# Substitutions in a minibinder against an ACT domain-containing protein

The starting design is a helical minibinder of 93 residues that lays its first and fourth helices against an ACT domain-containing protein from Virgisporangium aliadipatigenens. All structures and changes in binding described here come from computation, not from experiment.

Target sequence, possibly one domain of the protein: MFGMLLQRVLLRLPDRPGSLGRVTMLMGRLGVDIHQVRVLARDGAHATDEFVVAVPGPVVGGCLVELLEEVEDVRVLGTWPVEESDDEWWPTPEKKAAPA

Starting design: SELEEAKRAGRPFFYLILEEIAEQDPDLQEETDEFQREFDNAMDSFEEFLKIFDSLEEFVEEYIENHGSSSNFLKILASMLKEFKAEIREAIQ

Modelled complex:
């Protein structure tokens, strides 16, 4: 139960210099390996960012969520496992919900 | 190996706890440095790995008891120690 696990993490954080740095520093201190960061939305005060991360096991993954909620004005909107065919984690705006 | 994966998973967590304590109480810097050196010494078994985490847990719990206003950050990390030790115990079986 100690191998790296891929997770998607959706965060809401302040849209100002340093906010992303505080989040990524915490991830690094926990041994979380950031594979990708994507800004999905901004509203002038906050940004919604999606992270694809590798965490060293489910205990560290759970701890990350709890610790992120302690960072000022940061909120975890959701976490999901990454599917084994993770080539599909690159969302395309034109992609249909599900083919028939 | 599973032991090497456990060391990799545990090292950042072990250091983060000690760094947090040393930042809050600089008088404990030498004790936290000693814990870090003990962790960095080679460990050949899950039983040795568990002993080091047992010692860390005792140290953290004593620190939290003696510093009644410890941050939520450190309390979350201390709670995670118990879960991480449970994974080490499972690997021993």
């Amino acid at each position: 139960m100690f191998g790296m696990l891929l997770q998607r993490v959706l965060l809401r954080l302040p849209d100002r210099p340093g906010s992303l740095g505080r989040v990524t520093m915490l991830m690094g201190r926990l041994g979380v390996d950031i594979h990708q960061v994507r800004v999905l939305a901004r509203d002038g005060a906050h940004a919604t960012d999606e992270f694809v991360v590798a965490v060293p096991g489910p205990v560290v993954g759970g701890c990350l969520v709890e610790l992120l909620e302690e960072v000022e004005d940061v909120r975890v909107l959701g976490t999901w496992p990454v599917e084994e065919s993770d080539d599909e984690w690159w969302p395309t705006p034109e992609k249909k919900a599900a083919p028939a | 190996s599973e032991l090497e994966e456990a060391k990799r998973a545990g090292r950042p967590f072990f250091y983060l706890i000690l760094e947090e304590i040393a930042e809050q109480d600089p008088d404990l810097q030498e004790e936290t440095d000693e814990f870090q050196r003990e962790f960095d010494n080679a460990m050949d078994s899950f039983e040795e790995f568990l002993k080091i985490f047992d010692s860390l847990e005792e140290f953290v719990e004593e620190y939290i008891e003696n510093h009644g206003s410890s941050s939520n950050f450190l309390k979350i990390l201390a709670s995670m120690l118990k879960e991480f030790k449970a994974e080490i115990r499972e690997a021993i079986q």

Along helix 1, the binder's Glu5 and Ala6 rest against target Phe2, and its Ala9 meets target Pro56, both in loops. Farther along, binder Pro12 and Leu16 cover the target's Arg29 to Gly31 stretch, and binder Glu19 forms a salt bridge with Arg29.

On helix 4, the binder's Asn72, Phe73, Ile76 and Met80 lie across a helical surface made of target Leu26, Cys63, Glu66, Leu67 and Glu70. Binder Glu83, Phe84 and Glu87 then gather around target Val59, and the latter two also reach Phe2. Each mutant is built on the running best, initially this design, and compared with it.

1. With E65K, in helix 3, the design is expected to bind about as well as before. Neither the glutamate nor the lysine keeps up any contact with the target, which is consistent with a charge reversal making little difference. The starting design remains the running best.

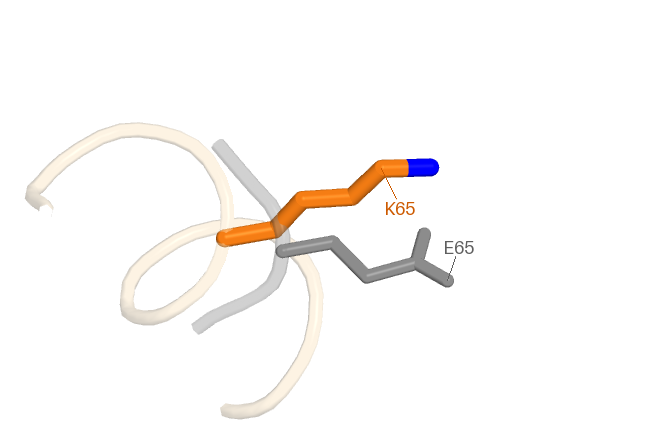
The E65K site, with the old side chain gray and the new one orange; target residues, blue in close-ups, are too distant to appear here. In every panel, a dashed line is a polar contact in that particular model; the text follows the consensus of the predictions, so the two can differ.

2. The mutant combining E20F in helix 1 with L77Y in helix 4 is expected to be a far weaker binder and is dropped. Beforehand, binder Glu20 just grazes target Arg29, and binder Leu77 lightly touches target Cys63 and Leu67. The mutant cannot be placed reliably on the target, so there are no new contacts to interpret. A bulky ring may crowd the interface or disturb the binder's own helices, but the loss cannot be assigned to either substitution.

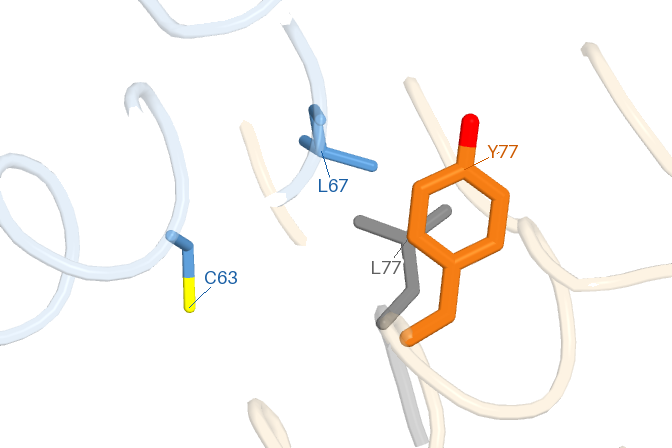
The L77Y substitution beside target Cys63 and Leu67.

3. L16F, in helix 1, is expected to make a stronger binder. The leucine lies against target Arg29 and Leu30, and the phenylalanine keeps both while extending to Leu26. Binder Phe73 also gains contact with target Glu70. The larger, flat side chain probably covers this nonpolar patch more completely, shielding more of it from water. This mutant becomes the running best.

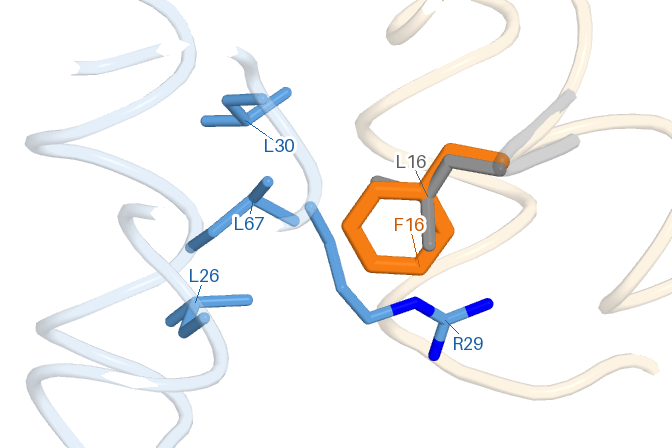
The L16F substitution among target Leu26, Arg29, Leu30 and Leu67.

4. Pairing F46T in helix 3 with E90D in helix 4 leaves predicted binding essentially unchanged. Binder Phe46 brushes target Phe2 and binder Glu90 leans on target Met1, whereas neither shorter replacement stays in touch with the target. These peripheral contacts seem to contribute little, and the pair is not kept.

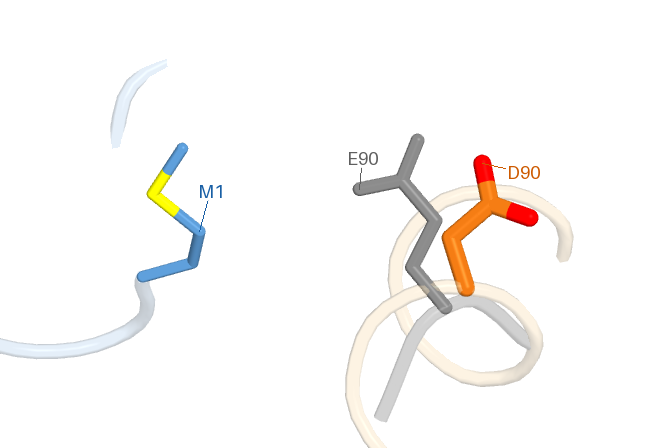
The E90D substitution near target Met1.

5. The E2N mutant, altered at the start of helix 1, is expected to be neither a stronger nor a weaker binder. The glutamate only skims target Met1 and Phe2, and the neutral asparagine has no lasting contact. Elsewhere, binder Glu87 picks up target Pro58, with no evident benefit. The running best stays as it is.

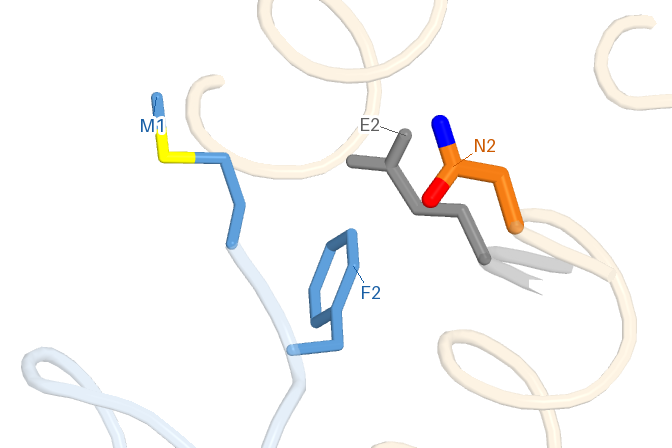
The E2N substitution with target Met1 and Phe2.

6. I76K, in helix 4, is expected to give a weaker binder. The isoleucine sits against target Glu66, Leu67 and Glu70. The lysine still touches Leu67 and forms salt bridges with both glutamates, which looks attractive. However, charged groups must shed water to pair up, and exposed salt bridges often repay little of that cost. The branched, nonpolar isoleucine probably also fits Leu67 better, and it is retained.

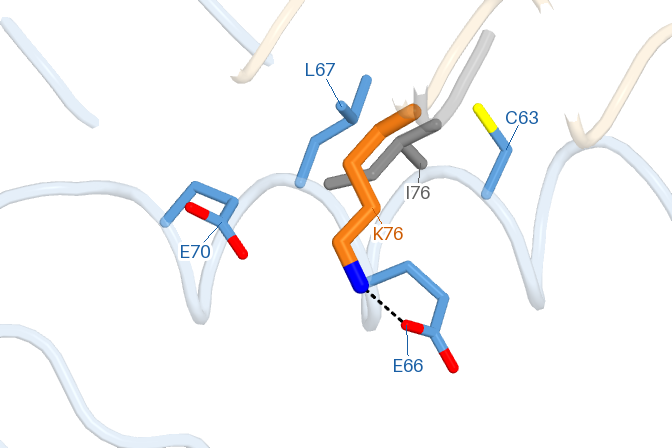
The I76K substitution facing target Cys63, Glu66, Leu67 and Glu70.

7. Together, F16Y in helix 1 and F73M in helix 4 are expected to bind about as strongly as the running best. Binder Tyr16 holds on to target Arg29 and Leu30, and binder Met73 to target Leu67 and Glu70, but both positions lose Leu26. Large, mostly nonpolar replacements appear tolerable here, although one could be masking the other's effect. Neither is carried forward.

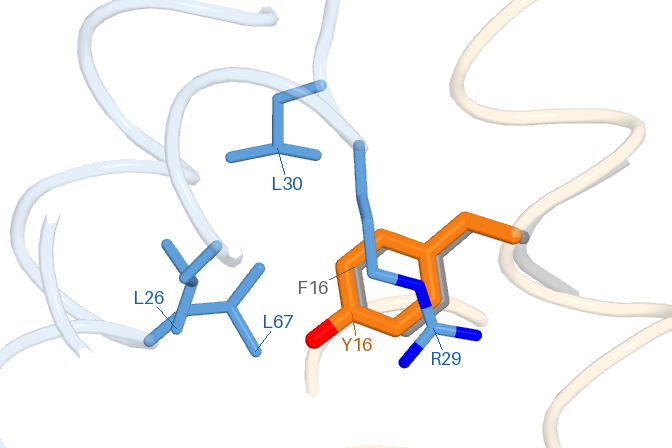
The F16Y substitution with target Leu26, Arg29, Leu30 and Leu67.

8. The helix 1 mutant F13Q is expected to be a weaker binder and is set aside. The phenylalanine makes only glancing contact with target Arg29, Leu30 and Cys63. The glutamine grazes target Val60 instead, while binder Met80 gains target Leu30. Such light contacts do not readily explain the loss. One possibility is that the ring supports the neighbouring interface side chains in a way a flexible, polar glutamine cannot.

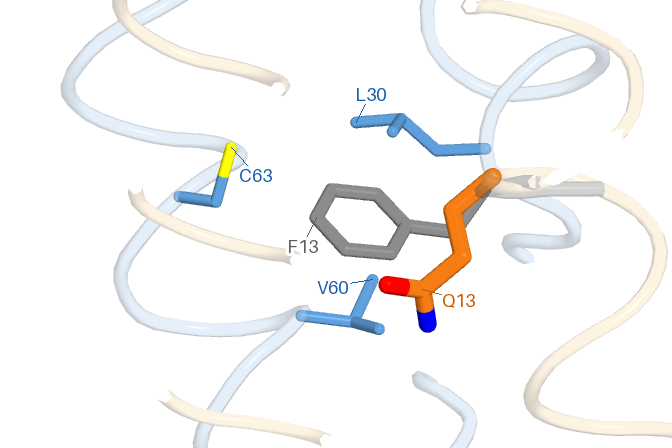
The F13Q substitution near target Leu30, Val60 and Cys63.

9. With A6N, early in helix 1, the expectation is a weaker binder. The alanine's methyl group sits snugly against target Phe2, while the asparagine hardly touches that ring. A larger, polar amide is probably a poor match for this close nonpolar contact, and asparagine is also less favorable in a helix. Binder Ala6 stays.

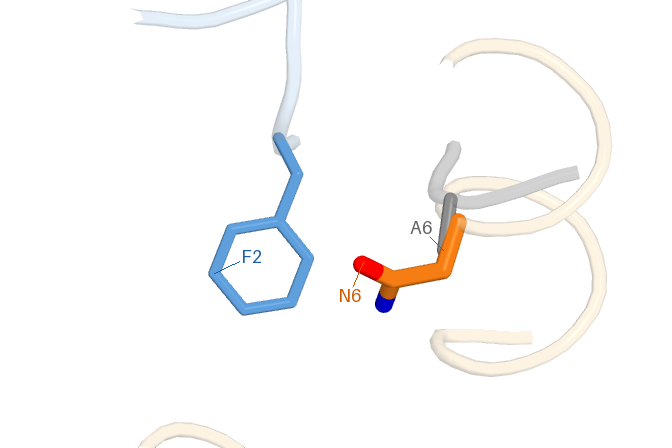
The A6N substitution beside target Phe2.

10. E31K in helix 2 and E65K in helix 3 jointly yield what is expected to be a stronger binder. Neither position has a persistent target contact before or after, and although binder Met80 gains target Glu66, the contacts offer no clear explanation. Both proteins are acidic overall, so reducing the binder's negative charge may ease long-range repulsion. E65K alone makes little difference in the starting design, which points to E31K or to the combination. Both substitutions enter the running best.

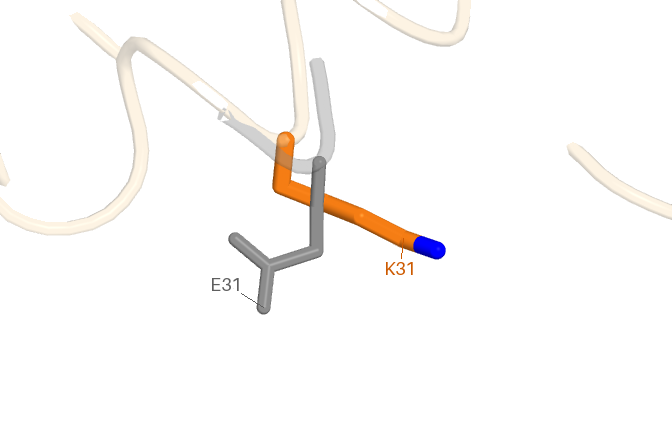
The E31K site, with no target residue near enough to be drawn.

11. M80A, in the middle of helix 4, is expected to produce a stronger binder. The methionine touches target Cys63 and Glu66, and the alanine keeps only Cys63, so a longer reach is not always an advantage. A small side chain may let the two helices settle together more comfortably. Alanine also favors helix formation and has no flexible chain to immobilize on binding. The substitution is carried forward.

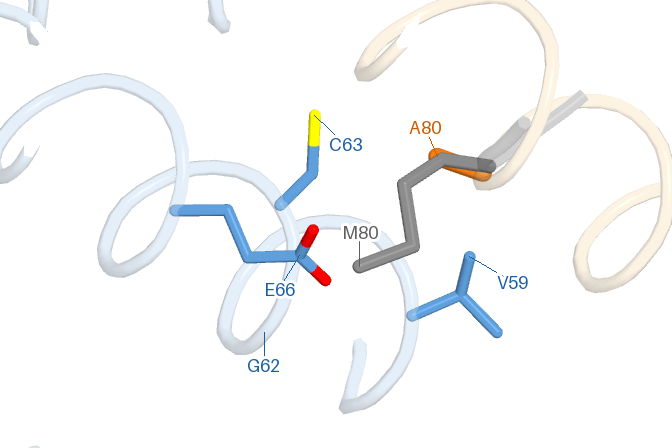
The M80A substitution opposite target Val59, Gly62, Cys63 and Glu66.

12. The F84L mutant, changed one turn farther along helix 4, is expected to be a weaker binder. The phenylalanine spans target Phe2 and Val59, whereas the leucine merely brushes Val59. Binder Glu87 also loses target Phe2, though binder Ala91 gains it. Being nonpolar is apparently not enough here, and the ring's reach and shape seem to matter. The running best keeps Phe84.

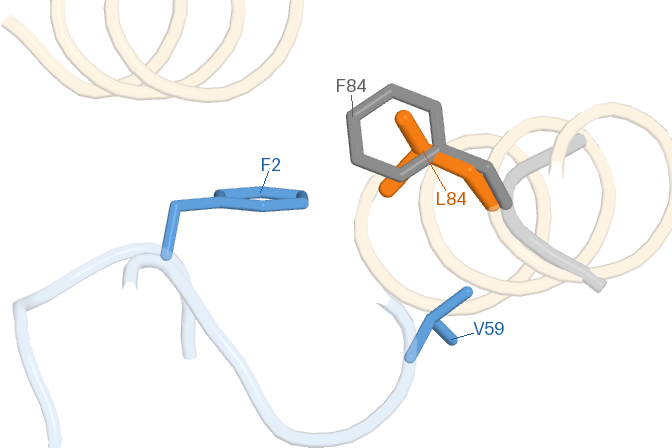
The F84L substitution with target Phe2 and Val59.

13. A9L, in helix 1, brings no appreciable change in expected binding. The alanine meets only target Pro56, and the leucine adds Phe2, Gly3 and Met4. Binder Glu87 and Ala91 also gain target Pro58 and Phe2, respectively. However, binder Phe84 loses target Phe2 and Val59, and binder Pro12 loses target Leu30. The added bulk seems to trade existing contacts for new ones, and it is not adopted.

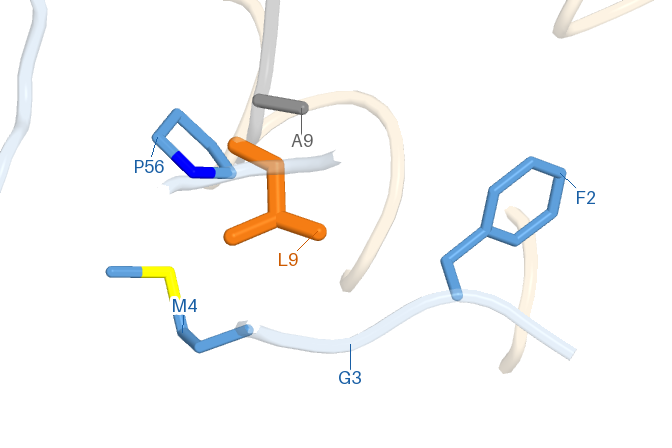
The A9L substitution among target Phe2, Gly3, Met4 and Pro56.

14. Carrying E20Y in helix 1, the design is expected to be a comparable binder. In the running best, Glu20 forms a salt bridge with target Arg29, which the tyrosine only grazes. Binder Glu23 pairs with the arginine instead, perhaps compensating, while binder Phe16 loses a contact it has by now made with target Leu67. Tolerance of a ring here casts some suspicion on L77Y in mutant 2, without proving the case. Glu20 is retained.

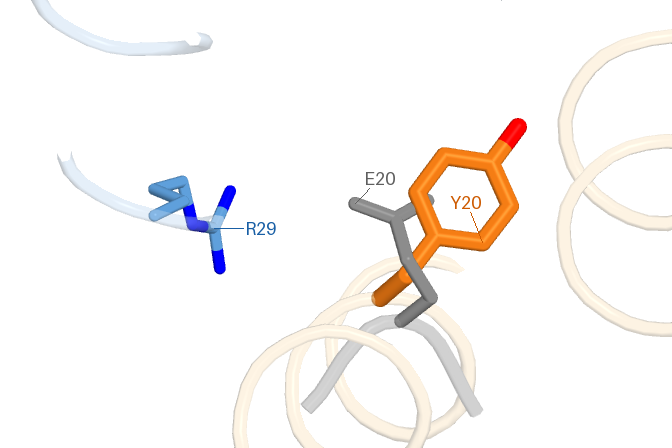
The E20Y substitution next to target Arg29.

15. F73L, in helix 4, is expected to result in a weaker binder and is discarded. The phenylalanine reaches target Leu26, Leu67 and Glu70, and the leucine only Leu67. Binder Pro12, Phe16 and Phe84 also lose target Gly31, Leu67 and Val59, respectively, although binder Phe13 gains target Val60. Methionine at position 73 in mutant 7 likewise gives up Leu26 but still reaches Glu70, so length may matter more than aromatic character, with the caveat that F16Y accompanies it there.

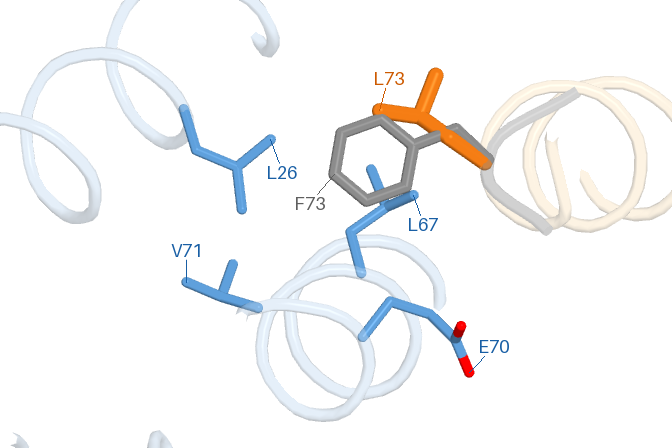
The F73L substitution with target Leu26, Leu67, Glu70 and Val71.

16. For N72D, near the start of helix 4, expected binding stays about level. The asparagine lies against target Glu70 and donates a hydrogen bond to it. The aspartate remains in contact but puts like charges close together, while binder Arg8 gains target Met4. Water may screen the repulsion at this edge of the interface. The substitution is not kept.

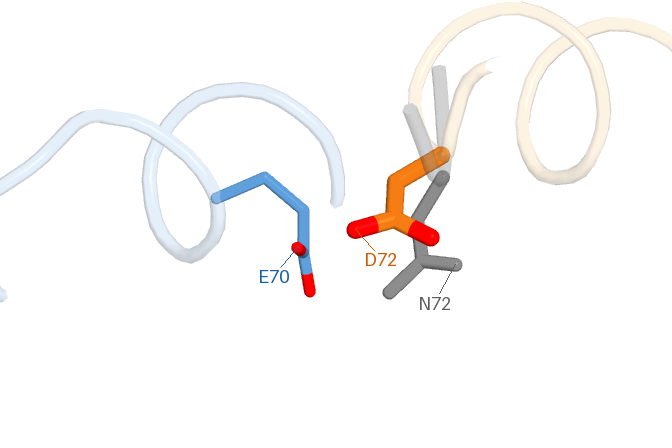
The N72D substitution beside target Glu70.

The best design overall is mutant 11, which carries L16F, E31K, E65K and M80A. It is expected to be a far stronger binder than the starting design, and its interface is modelled with confidence.

Final design: SELEEAKRAGRPFFYFILEEIAEQDPDLQEKTDEFQREFDNAMDSFEEFLKIFDSLEEFVEEYIKNHGSSSNFLKILASALKEFKAEIREAIQ

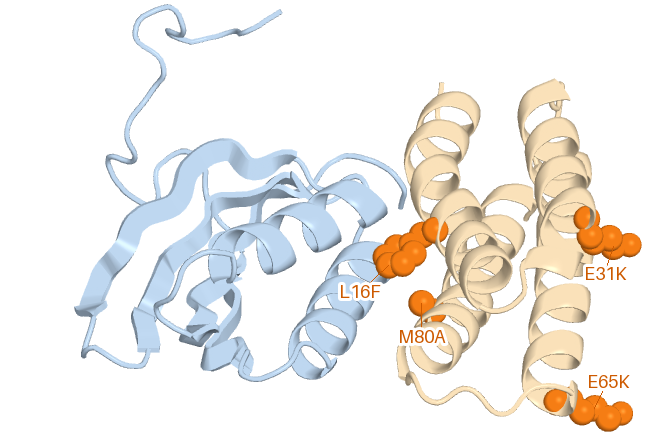
The whole final complex, with the target pale blue, the binder pale orange and the side chains that differ from the start as orange spheres.

Against this target, the predictions favor a largely nonpolar interface on helices 1 and 4, with side chain size matched to each site. Large residues suit binder positions 16 and 73, where phenylalanines share target Leu26 and Leu67, and position 84, where a ring spans target Phe2 and Val59. Binder Phe13 is worth keeping despite its light contacts, and position 76 prefers isoleucine to lysine even beside two target glutamates. Small residues suit binder positions 6 and 80, where alanines face target Phe2 and Cys63.

Around that core, the favored design offers Glu19 and Glu20 to target Arg29 and carries the lysine pair at positions 31 and 65, away from the interface. Binder positions 2, 9, 20 and 72 show some latitude. The predictions argue against shortening binder Phe73 or Phe84 to leucine, placing polar side chains at positions 6, 13 or 76, and introducing rings at 20 and 77 together.